Side-chain replacements in a minibinder against an excisionase family protein

The target is an excisionase family DNA binding protein from Actinomycetes.

Target sequence: MATELVSQGKSLLVEAKERRQATELFAALAGHPERLAVESEERSVGLPPELARILATVVEVMARGGSVTIGSLPEELTTTVAAEQLGVSRPTLMKMIQTGEIPSHRKGTHHRLKLTDVLAFKRARIERQRKAFDELRALEEELDEN

Starting binder sequence: MTLKEFMDFLTEMGADMATAPEVEVVRDGNTVIFSIIYIDEDDGEEKTRKYFIEIDDPNGNLLFDQ

Folding the sequences together gives this model.
Amino acid sequence: MATELVSQGKSLLVEAKERRQATELFAALAGHPERLAVESEERSVGLPPELARILATVVEVMARGGSVTIGSLPEELTTTVAAEQLGVSRPTLMKMIQTGEIPSHRKGTHHRLKLTDVLAFKRARIERQRKAFDELRALEEELDEN
Amino acid sequence: MTLKEFMDFLTEMGADMATAPEVEVVRDGNTVIFSIIYIDEDDGEEKTRKYFIEIDDPNGNLLFDQ
């Protein structure tokens, strides 16, 4: 029941056959993601390097029996989808909206969030976490000196 | 979705990335988001097309973070 019934993504169906194919592919890559290529009809299409590295990780997850979900993100998100993207519960997101921590607007009786605002919030959160980590390291260095 | 549909999606995304003037990639643990930024030929405005890939490793140690 916990499967998300969301419009933004579809899970890749990984049955025993696909898992075996992923295991064989992962072994053939041997740590060289640039060996990945995609064929469309008569042509092999080379992958951009960053995409190739990401797909090598996806292949390894499939070989381990994990799951993969892909999709495109709409320009405006429901609170449910935005909460998923932010890694918070929907009630937590509602508090953030009510306090003004993240921009939103109403569409009828529902809040909607611009994708760009949600991504900006995620980036800002990551930067705050990095800054806090750096400050902790600096404090630790001061304590070691004393 | 099927494996074939997945590979077709990757082909489309890869073509977008190869031809776009700007691509941003954000890694956040088990999720990666690709933002393909382009200029819309019809109105000259900057537009963004976004794709995501989310994984769930049963062992919990494969992540996109660097």
């Amino acid at each position: 029941m916990a499967t998300e019934l969301v419009s933004q993504g579809k899970s890749l169906l990984v049955e025993a056959k696909e898992r075996r194919q992923a295991t064989e592919l992962f072994a053939a890559l041997a740590g060289h993601p640039e060996r990945l290529a995609v064929e469309s009809e008569e042509r092999s299409v080379g992958l951009p390097p960053e995409l190739a590295r990401i797909l090598a990780t996806v292949v390894e997850v499939m070989a381990r029996g994990g799951s993969v979900t892909i999709g495109s993100l709409p320009e405006e998100l429901t609170t449910t989808v935005a909460a998923e993207q932010l890694g918070v519960s929907r009630p937590t997101l509602m508090k953030m909206i009510q306090t003004g921590e993240i921009p939103s607007h109403r569409k009828g009786t529902h809040h909607r969030l611009k994708l760009t605002d949600v991504l900006a919030f995620k980036r800002a959160r990551i930067e705050r976490q990095r800054k806090a980590f750096d400050e902790l390291r600096a404090l630790e260095e001061e304590l070691d000196e004393n | 979705m099927t494996l074939k549909e997945f590979m077709d999606f990757l082909t489309e995304m890869g073509a977008d990335m190869a031809t776009a003037p700007e691509v941003e990639v954000v890694r956040d643990g088990n999720t990666v988001i690709f933002s393909i930024i382009y200029i819309d030929e019809d109105d000259g405005e900057e537009k963004t097309r976004k794709y995501f890939i989310e994984i769930d490793d049963p062992n919990g140690n494969l992540l996109f973070d660097q």

All structures and changes in binding described here come from computation, not from measurement.

1. Replacing binder glutamate 54 with leucine and proline 58 with glutamine is predicted to weaken binding. In the third strand, Leu54 keeps the backbone hydrogen bond to target Thr69 and adds contact with Arg123 and Ile126. In the following loop, however, Gln58 only grazes target Arg64, Gly65 and Gly66, where the proline rested, and binder Leu62 loses its contacts. The rigid proline may help hold this loop in place. The starting design remains the parent.

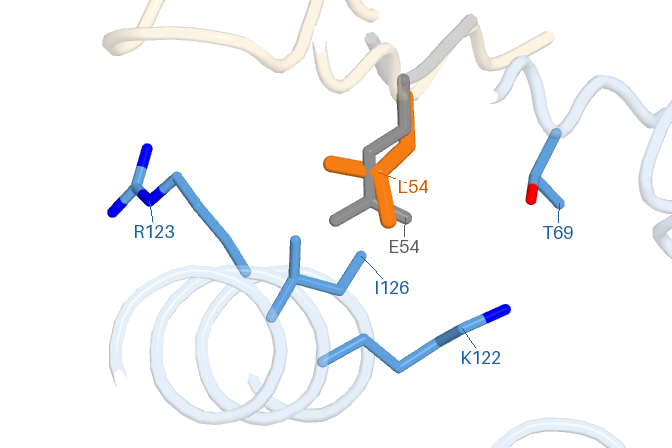
Glutamate 54 to leucine near target Thr69, Arg123 and Ile126, with the old binder laid onto the new pose, the old side chain gray, the new one orange and target residues blue. Each close-up shows one of several predicted models, with close polar atoms joined by dashes; some don't hold up in repeat predictions, and the text doesn't count them.

2. The variant with arginine 27 to asparagine and lysine 50 to histidine scores above the parent. The first-strand replacement gives up a salt bridge to target Glu50 but removes a positive charge from beside target Arg53. In the third strand, His50 retains the backbone bond to target Leu73 and the contact with Leu115, while also lying against Leu73 and hydrogen bonding to Glu75. Either replacement could be responsible, and both are carried forward.

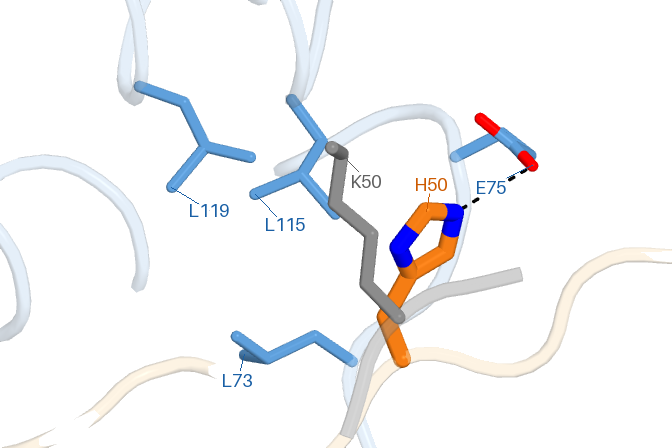
Lysine 50 to histidine, with target Leu73, Glu75, Leu115 and Leu119.

3. Changing glycine 14 to alanine, in the binder's helix, is predicted to be beneficial. Neither residue does more than brush the target near Val45, although binder Phe6, Met7 and Phe9 gain contacts as others are lost. Alanine favors a helix more than glycine does, so the gain may come from a steadier helix. This variant becomes the parent.

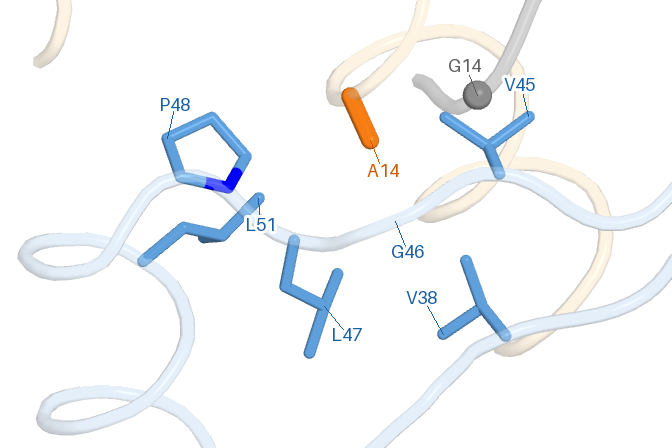
Glycine 14 to alanine, with target Val45, Leu47, Pro48 and Leu51.

4. Together, leucine 10 to tryptophan, alanine 15 to aspartate and aspartate 28 to asparagine are predicted to be strongly deleterious. On the helix, Trp10 reaches beyond target Leu55 to Leu47, Leu51 and Ile54, while Asp15 finds no lasting partner. In a loop, Asn28 forfeits salt bridges to target Lys122 and Arg125. Lost charge pairing or crowding by the large ring could explain the result. The parent is kept.

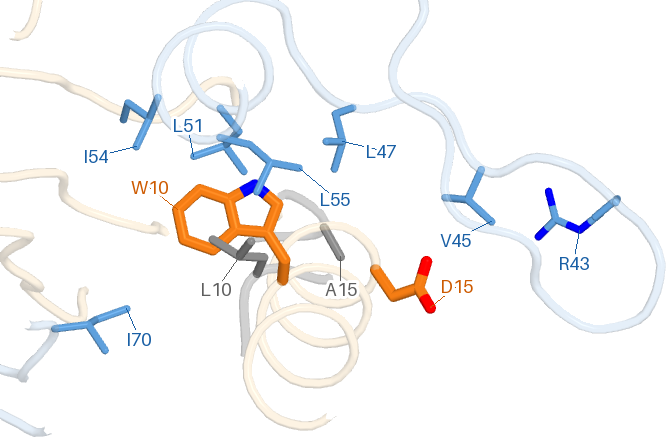
Leucine 10 to tryptophan and alanine 15 to aspartate, with target Val45, Leu47, Leu51, Ile54 and Leu55.

5. The single replacement of glutamate 54 with proline is predicted to destabilize the complex severely. The backbone hydrogen bond to target Thr69 disappears, the binder shifts, and its Met1 loses backbone bonds to target Ser11 and Leu13. Proline has no amide hydrogen and fits poorly in a strand, so it probably disrupts the pairing between the two proteins. It is discarded.

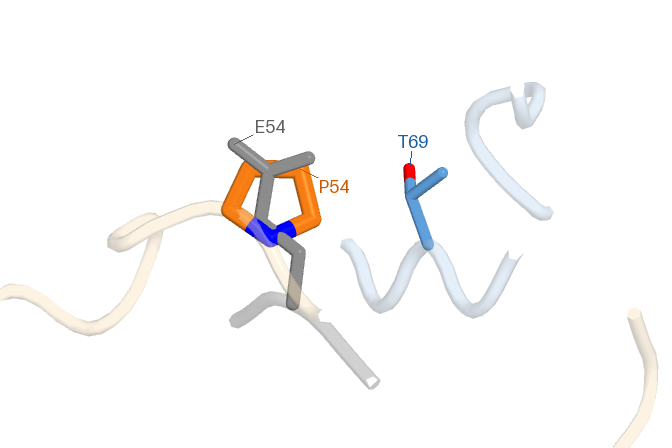
Glutamate 54 to proline, beside target Thr69.

6. A variant combining asparagine 27 to glycine, phenylalanine 34 to serine and proline 58 to aspartate scores far below the parent and is dropped. No reliable pose emerges, so its contacts are unknown. In the parent, second-strand Phe34 covers target Leu51 and Ile54, a hydrophobic patch that a small polar serine would suit poorly. Adding a flexible glycine and removing the loop proline may also loosen the fold.

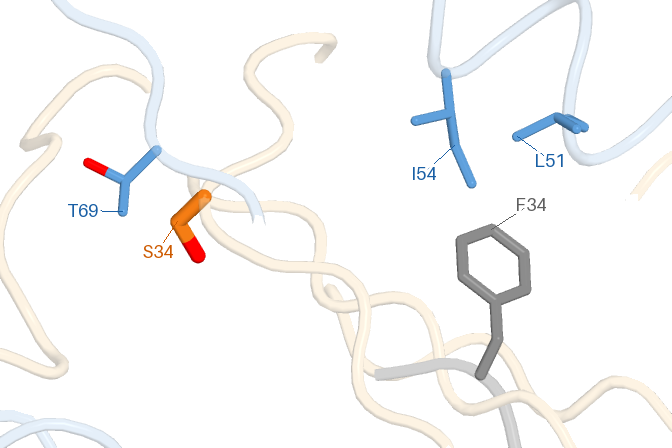
Phenylalanine 34 to serine near target Leu51 and Ile54, with the variant laid onto the earlier design's pose.

7. Threonine 11 to phenylalanine, paired with aspartate 56 to asparagine, is predicted to be neutral. On the helix, threonine meets only target Ser40, whereas the ring also spreads over Val38, Glu39, Arg43 and Val45. Asn56 preserves the third strand's backbone bond to target Ser67. The broader contact brings no evident advantage, and the parent stands.

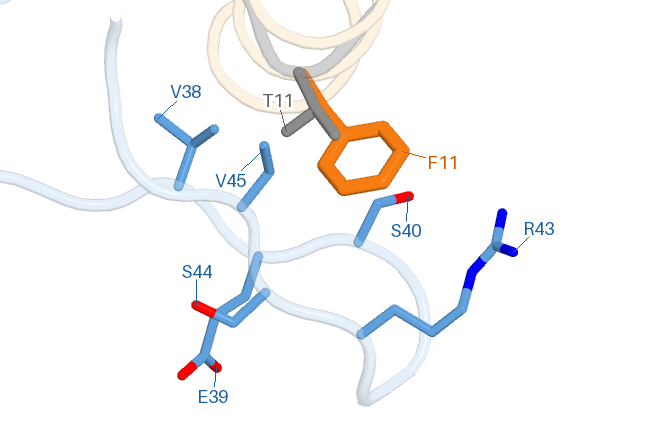
Threonine 11 to phenylalanine, with target Val38, Glu39, Ser40, Arg43 and Val45.

8. Changing phenylalanine 9 to tyrosine and phenylalanine 52 to methionine is predicted to weaken binding. Tyr9, on the helix, stays against target Ile70 but leaves Gly71. In the third strand, Met52 keeps the backbone bond to target Gly71, yet of the surface the ring covered, including Gly9, Thr69 and Ser72, it retains only Leu73. A flexible chain may cover this area less well than a flat ring. Neither replacement is kept.

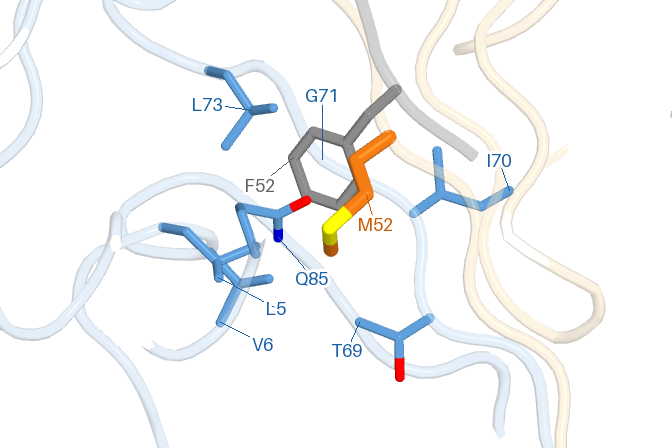
Phenylalanine 52 to methionine, with target Thr69, Ile70, Gly71 and Leu73.

9. The variant with leucine 3 to phenylalanine and phenylalanine 52 to asparagine scores below the parent. Early in the helix, Phe3 trades hydrophobic target Leu12 for charged Glu18. Asn52 adds a hydrogen bond to the backbone of target Gly71 but otherwise leans only on Leu73. Both replacements give up nonpolar contact, which the new bond apparently cannot repay, and the parent is unchanged.

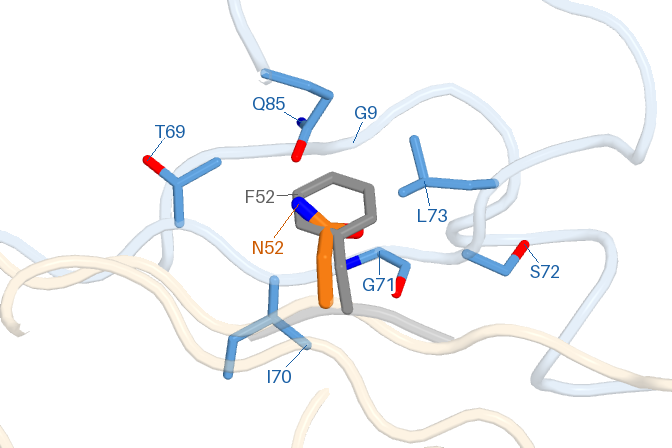
Phenylalanine 52 to asparagine, with target Gly9, Thr69, Gly71, Ser72 and Leu73.

10. Phenylalanine 6 to tryptophan, methionine 17 to valine and isoleucine 33 to glutamate are jointly predicted to be deleterious. Trp6 keeps the helix against target Leu12, Val68 and Ile70 and bonds to the backbone of Lys10, but binder Met1 loses its backbone bonds nearby. The shorter Val17 reaches target Leu51 but no longer Pro48. In the second strand, Glu33 exchanges contact with target Leu73 and Leu119 for a salt bridge to Lys122. Any of these losses could matter, and the variant is set aside.

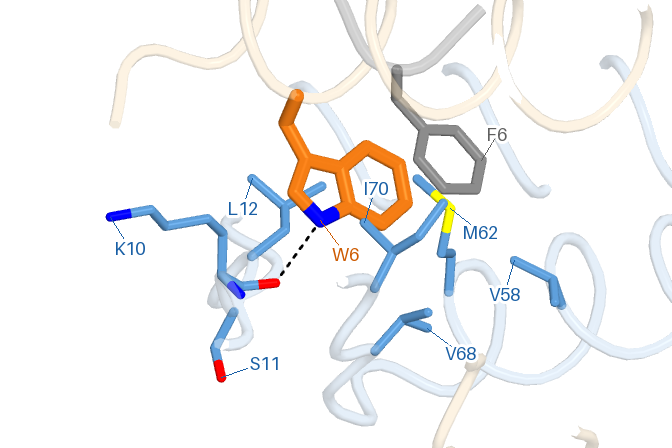
Phenylalanine 6 to tryptophan, with target Lys10, Leu12, Val68 and Ile70.

11. On its own, aspartate 56 to asparagine is predicted to be neutral. Both residues bond to target Ser67 through the backbone, which probably explains why the charge matters little. This also suggests that Phe11 was roughly neutral in variant 7. The parent keeps its aspartate.

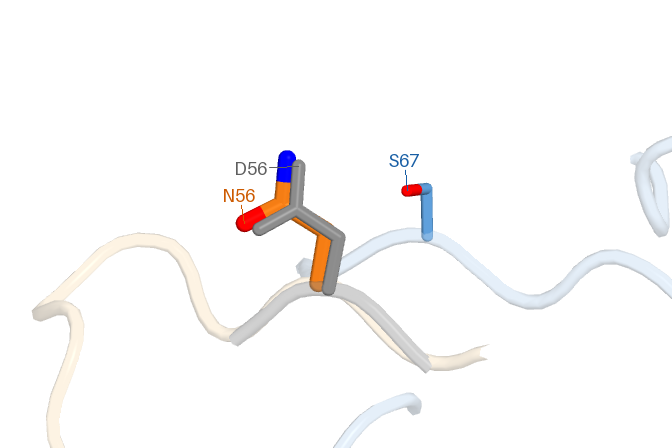
Aspartate 56 to asparagine, beside target Ser67.

12. The combination of phenylalanine 9 to isoleucine, threonine 11 to phenylalanine and glutamate 54 to arginine is predicted to strengthen binding. Ile9 keeps target Ile70 and exchanges Gly71 for Thr3 and Leu5, while Phe11 makes the same broad contact as before. Arg54 preserves the backbone bond to target Thr69 and also lies against that residue. Since Phe11 seemed neutral earlier, the gain may involve positions 9 or 54, though neither replacement is tested alone. All three enter the new parent.

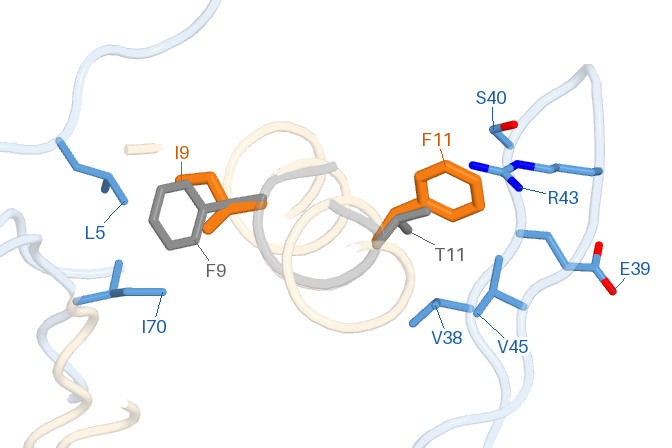
Threonine 11 to phenylalanine and phenylalanine 9 to isoleucine, with target Leu5, Val38, Ser40, Arg43, Val45 and Ile70.

13. Replacing isoleucine 33 with glutamate and leucine 62 with alanine is predicted to destabilize the complex. Glu33 again pairs with target Lys122 at the expense of Leu73 and Leu119. In the binder's last loop, alanine appears too short to reach target Thr57, Glu60, Val61 and Arg64 as the leucine does. Both replacements shed hydrophobic contact, and neither is retained.

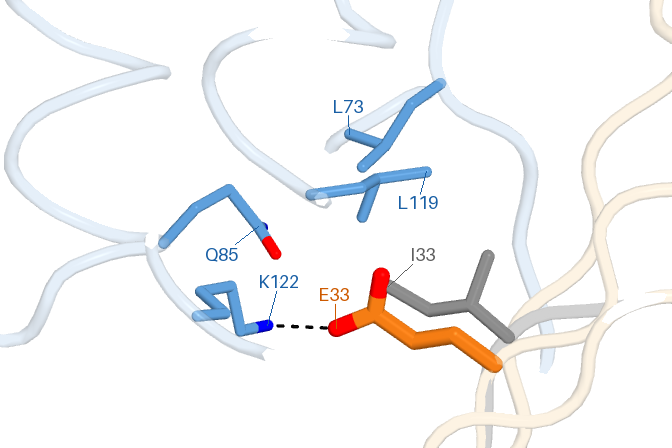
Isoleucine 33 to glutamate, with target Leu73, Leu119 and Lys122.

14. A variant carrying valine 25 to isoleucine, histidine 50 to phenylalanine and leucine 62 to lysine scores well below the parent. First-strand Ile25 gains contact with target Glu50. Phe50 extends to target Leu119 but cannot hydrogen bond to Glu75. Lys62 makes no stable contact, perhaps because its charge suits a site containing target Val61 and Arg64 poorly. The parent stays.

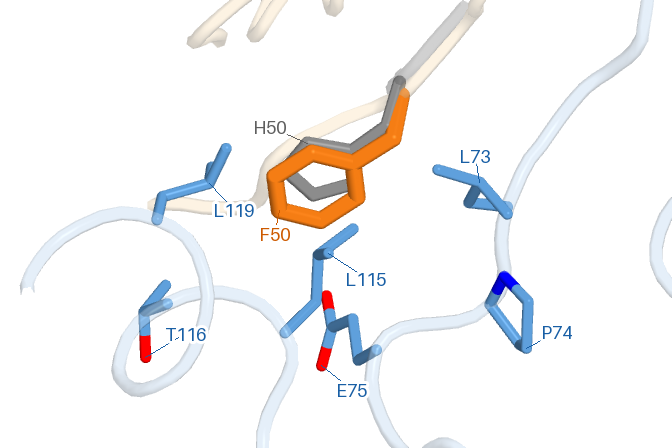
Histidine 50 to phenylalanine, with target Leu73, Glu75, Leu115 and Leu119.

15. Histidine 50 to arginine with leucine 62 to asparagine is predicted to weaken binding greatly. Arg50 keeps the backbone bond to target Leu73 and touches Leu115, but forms no bond to Glu75 despite its opposite charge. Polar Asn62 disengages from the target. As in variant 14, the Glu75 bond and the leucine contacts vanish together, so their contributions cannot be separated. The pair is dropped.

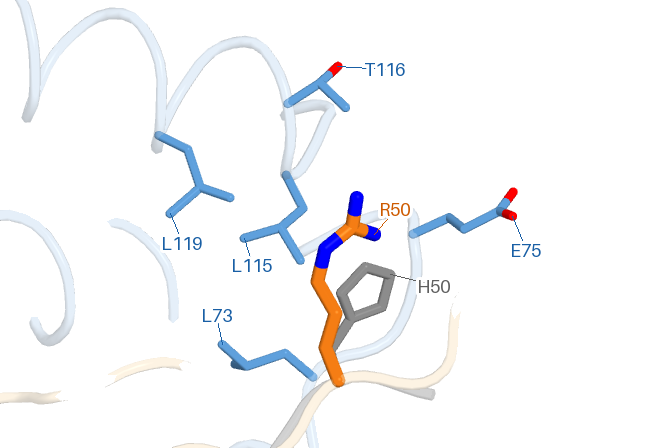
Histidine 50 to arginine, with target Leu73, Glu75 and Leu115.

16. Changing valine 32 to leucine and phenylalanine 52 to glutamate is predicted to be deleterious. Second-strand Leu32 meets target Ile54 just as valine does. Glu52 gains a hydrogen bond to target Gln85 and keeps Leu73, but uncovers Ser7, Gly9 and Ile70. Loss of the ring is the likelier cause, and the parent is retained.

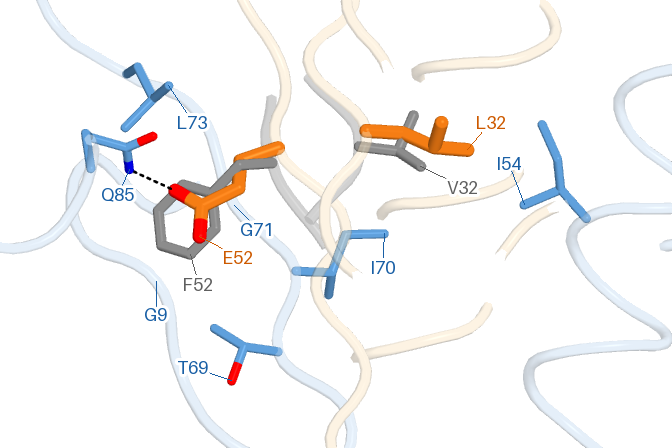
Phenylalanine 52 to glutamate and valine 32 to leucine, with target Gly9, Ile54, Ile70, Leu73 and Gln85.

17. The variant with methionine 1 to arginine and phenylalanine 11 to leucine scores below the parent. At the binder's amino terminus, Arg1 loses the methionine's contacts with target Lys10 and Ile70 and its backbone bonds to Ser11 and Leu13. Leu11 leaves the ring's patch for target Leu36. Because the smaller threonine served about as well as phenylalanine earlier, the detached terminus is the more plausible cause. Neither replacement is adopted.

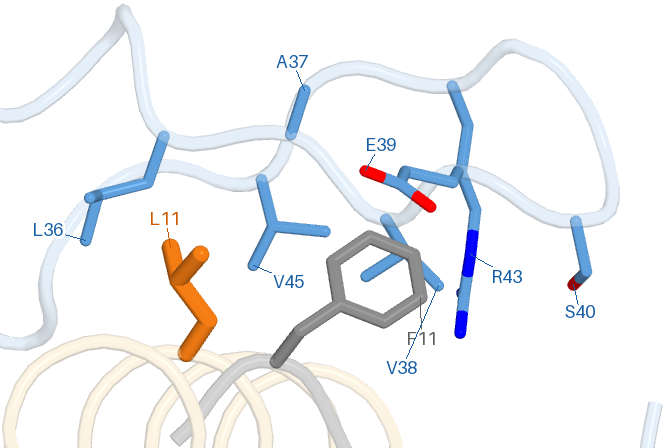
Phenylalanine 11 to leucine, with target Leu36, Val38, Ser40, Arg43 and Val45.

18. Threonine 48 to tyrosine and phenylalanine 52 to isoleucine, both in the third strand, are together predicted to weaken binding. Tyr48 reaches target Thr116, whereas threonine only skims Glu75. Ile52 holds target Gly71 and Leu73 but loses Ser7, Gly9, Ile70 and Gln85. Hydrophobicity alone seems insufficient here without the ring's breadth. The parent remains.

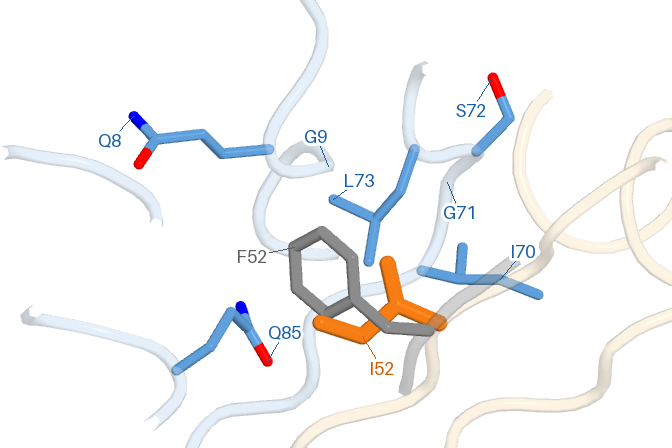
Phenylalanine 52 to isoleucine, with target Gly9, Ile70, Gly71, Leu73 and Gln85.

19. Replacing methionine 13 with glutamine, on the helix, is predicted to destabilize the complex. Methionine rests against target Leu51, but glutamine makes no lasting contact, and contacts rearrange near the binder's amino terminus. The two side chains are similar in length, so the polar amide is probably what suits this site poorly. The methionine is kept.

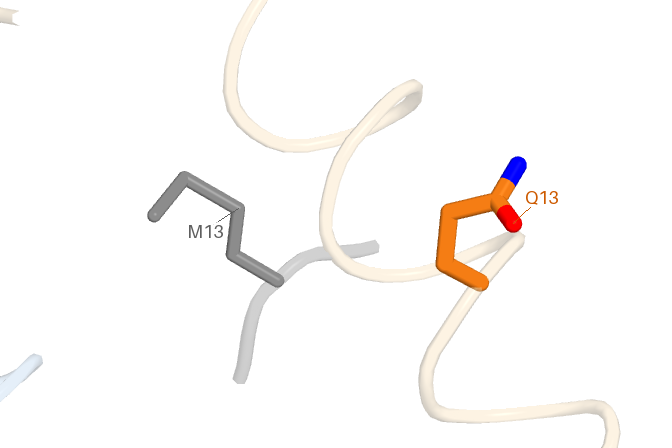
Methionine 13 to glutamine, with the old binder laid onto the new pose and no target residue near enough to be drawn.

The best design is variant 12, which scores far above the start and has a confidently predicted interface. It carries Ile9, Phe11, Ala14, Asn27, His50 and Arg54.

Final binder sequence: MTLKEFMDILFEMAADMATAPEVEVVNDGNTVIFSIIYIDEDDGEEKTRHYFIRIDDPNGNLLFDQ

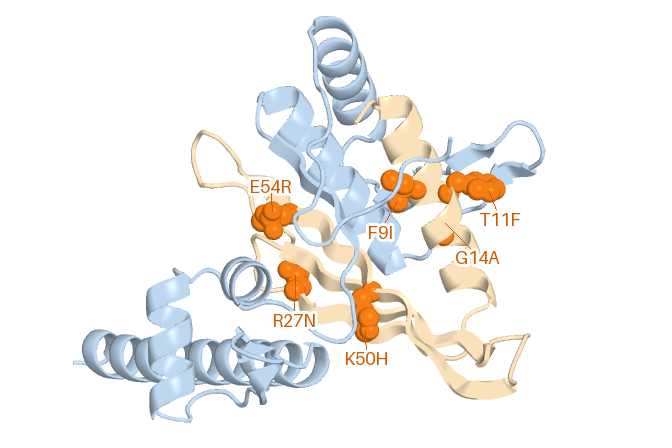
The final complex, with the target pale blue, the binder pale orange and side chains that differ from the start as orange spheres.

For this target, the predictions favor a binder strand whose residues 50, 52, 54 and 56 pair through the backbone with target Leu73, Gly71, Thr69 and Ser67. Along it, they favor histidine at 50 beside target Glu75, a broad aromatic ring at 52, and no proline at 54, while 56 accepts aspartate or asparagine. On the helix, single replacements support nonpolar methionine at 13, against target Leu51, and alanine over glycine at 14.

Variants with several replacements suggest, less firmly, keeping hydrophobic binder residues elsewhere: Met1, Phe6 and Ile9 around target Ile70, Ile33 against Leu73 and Leu119, Phe34 against Leu51 and Ile54, and Leu62 against Val61. They also favor keeping binder Pro58, and Asp28 opposite target Lys122. The predictions discourage trading broad nonpolar contact for a lone hydrogen bond or salt bridge, and enlarging a side chain merely to touch more of the target.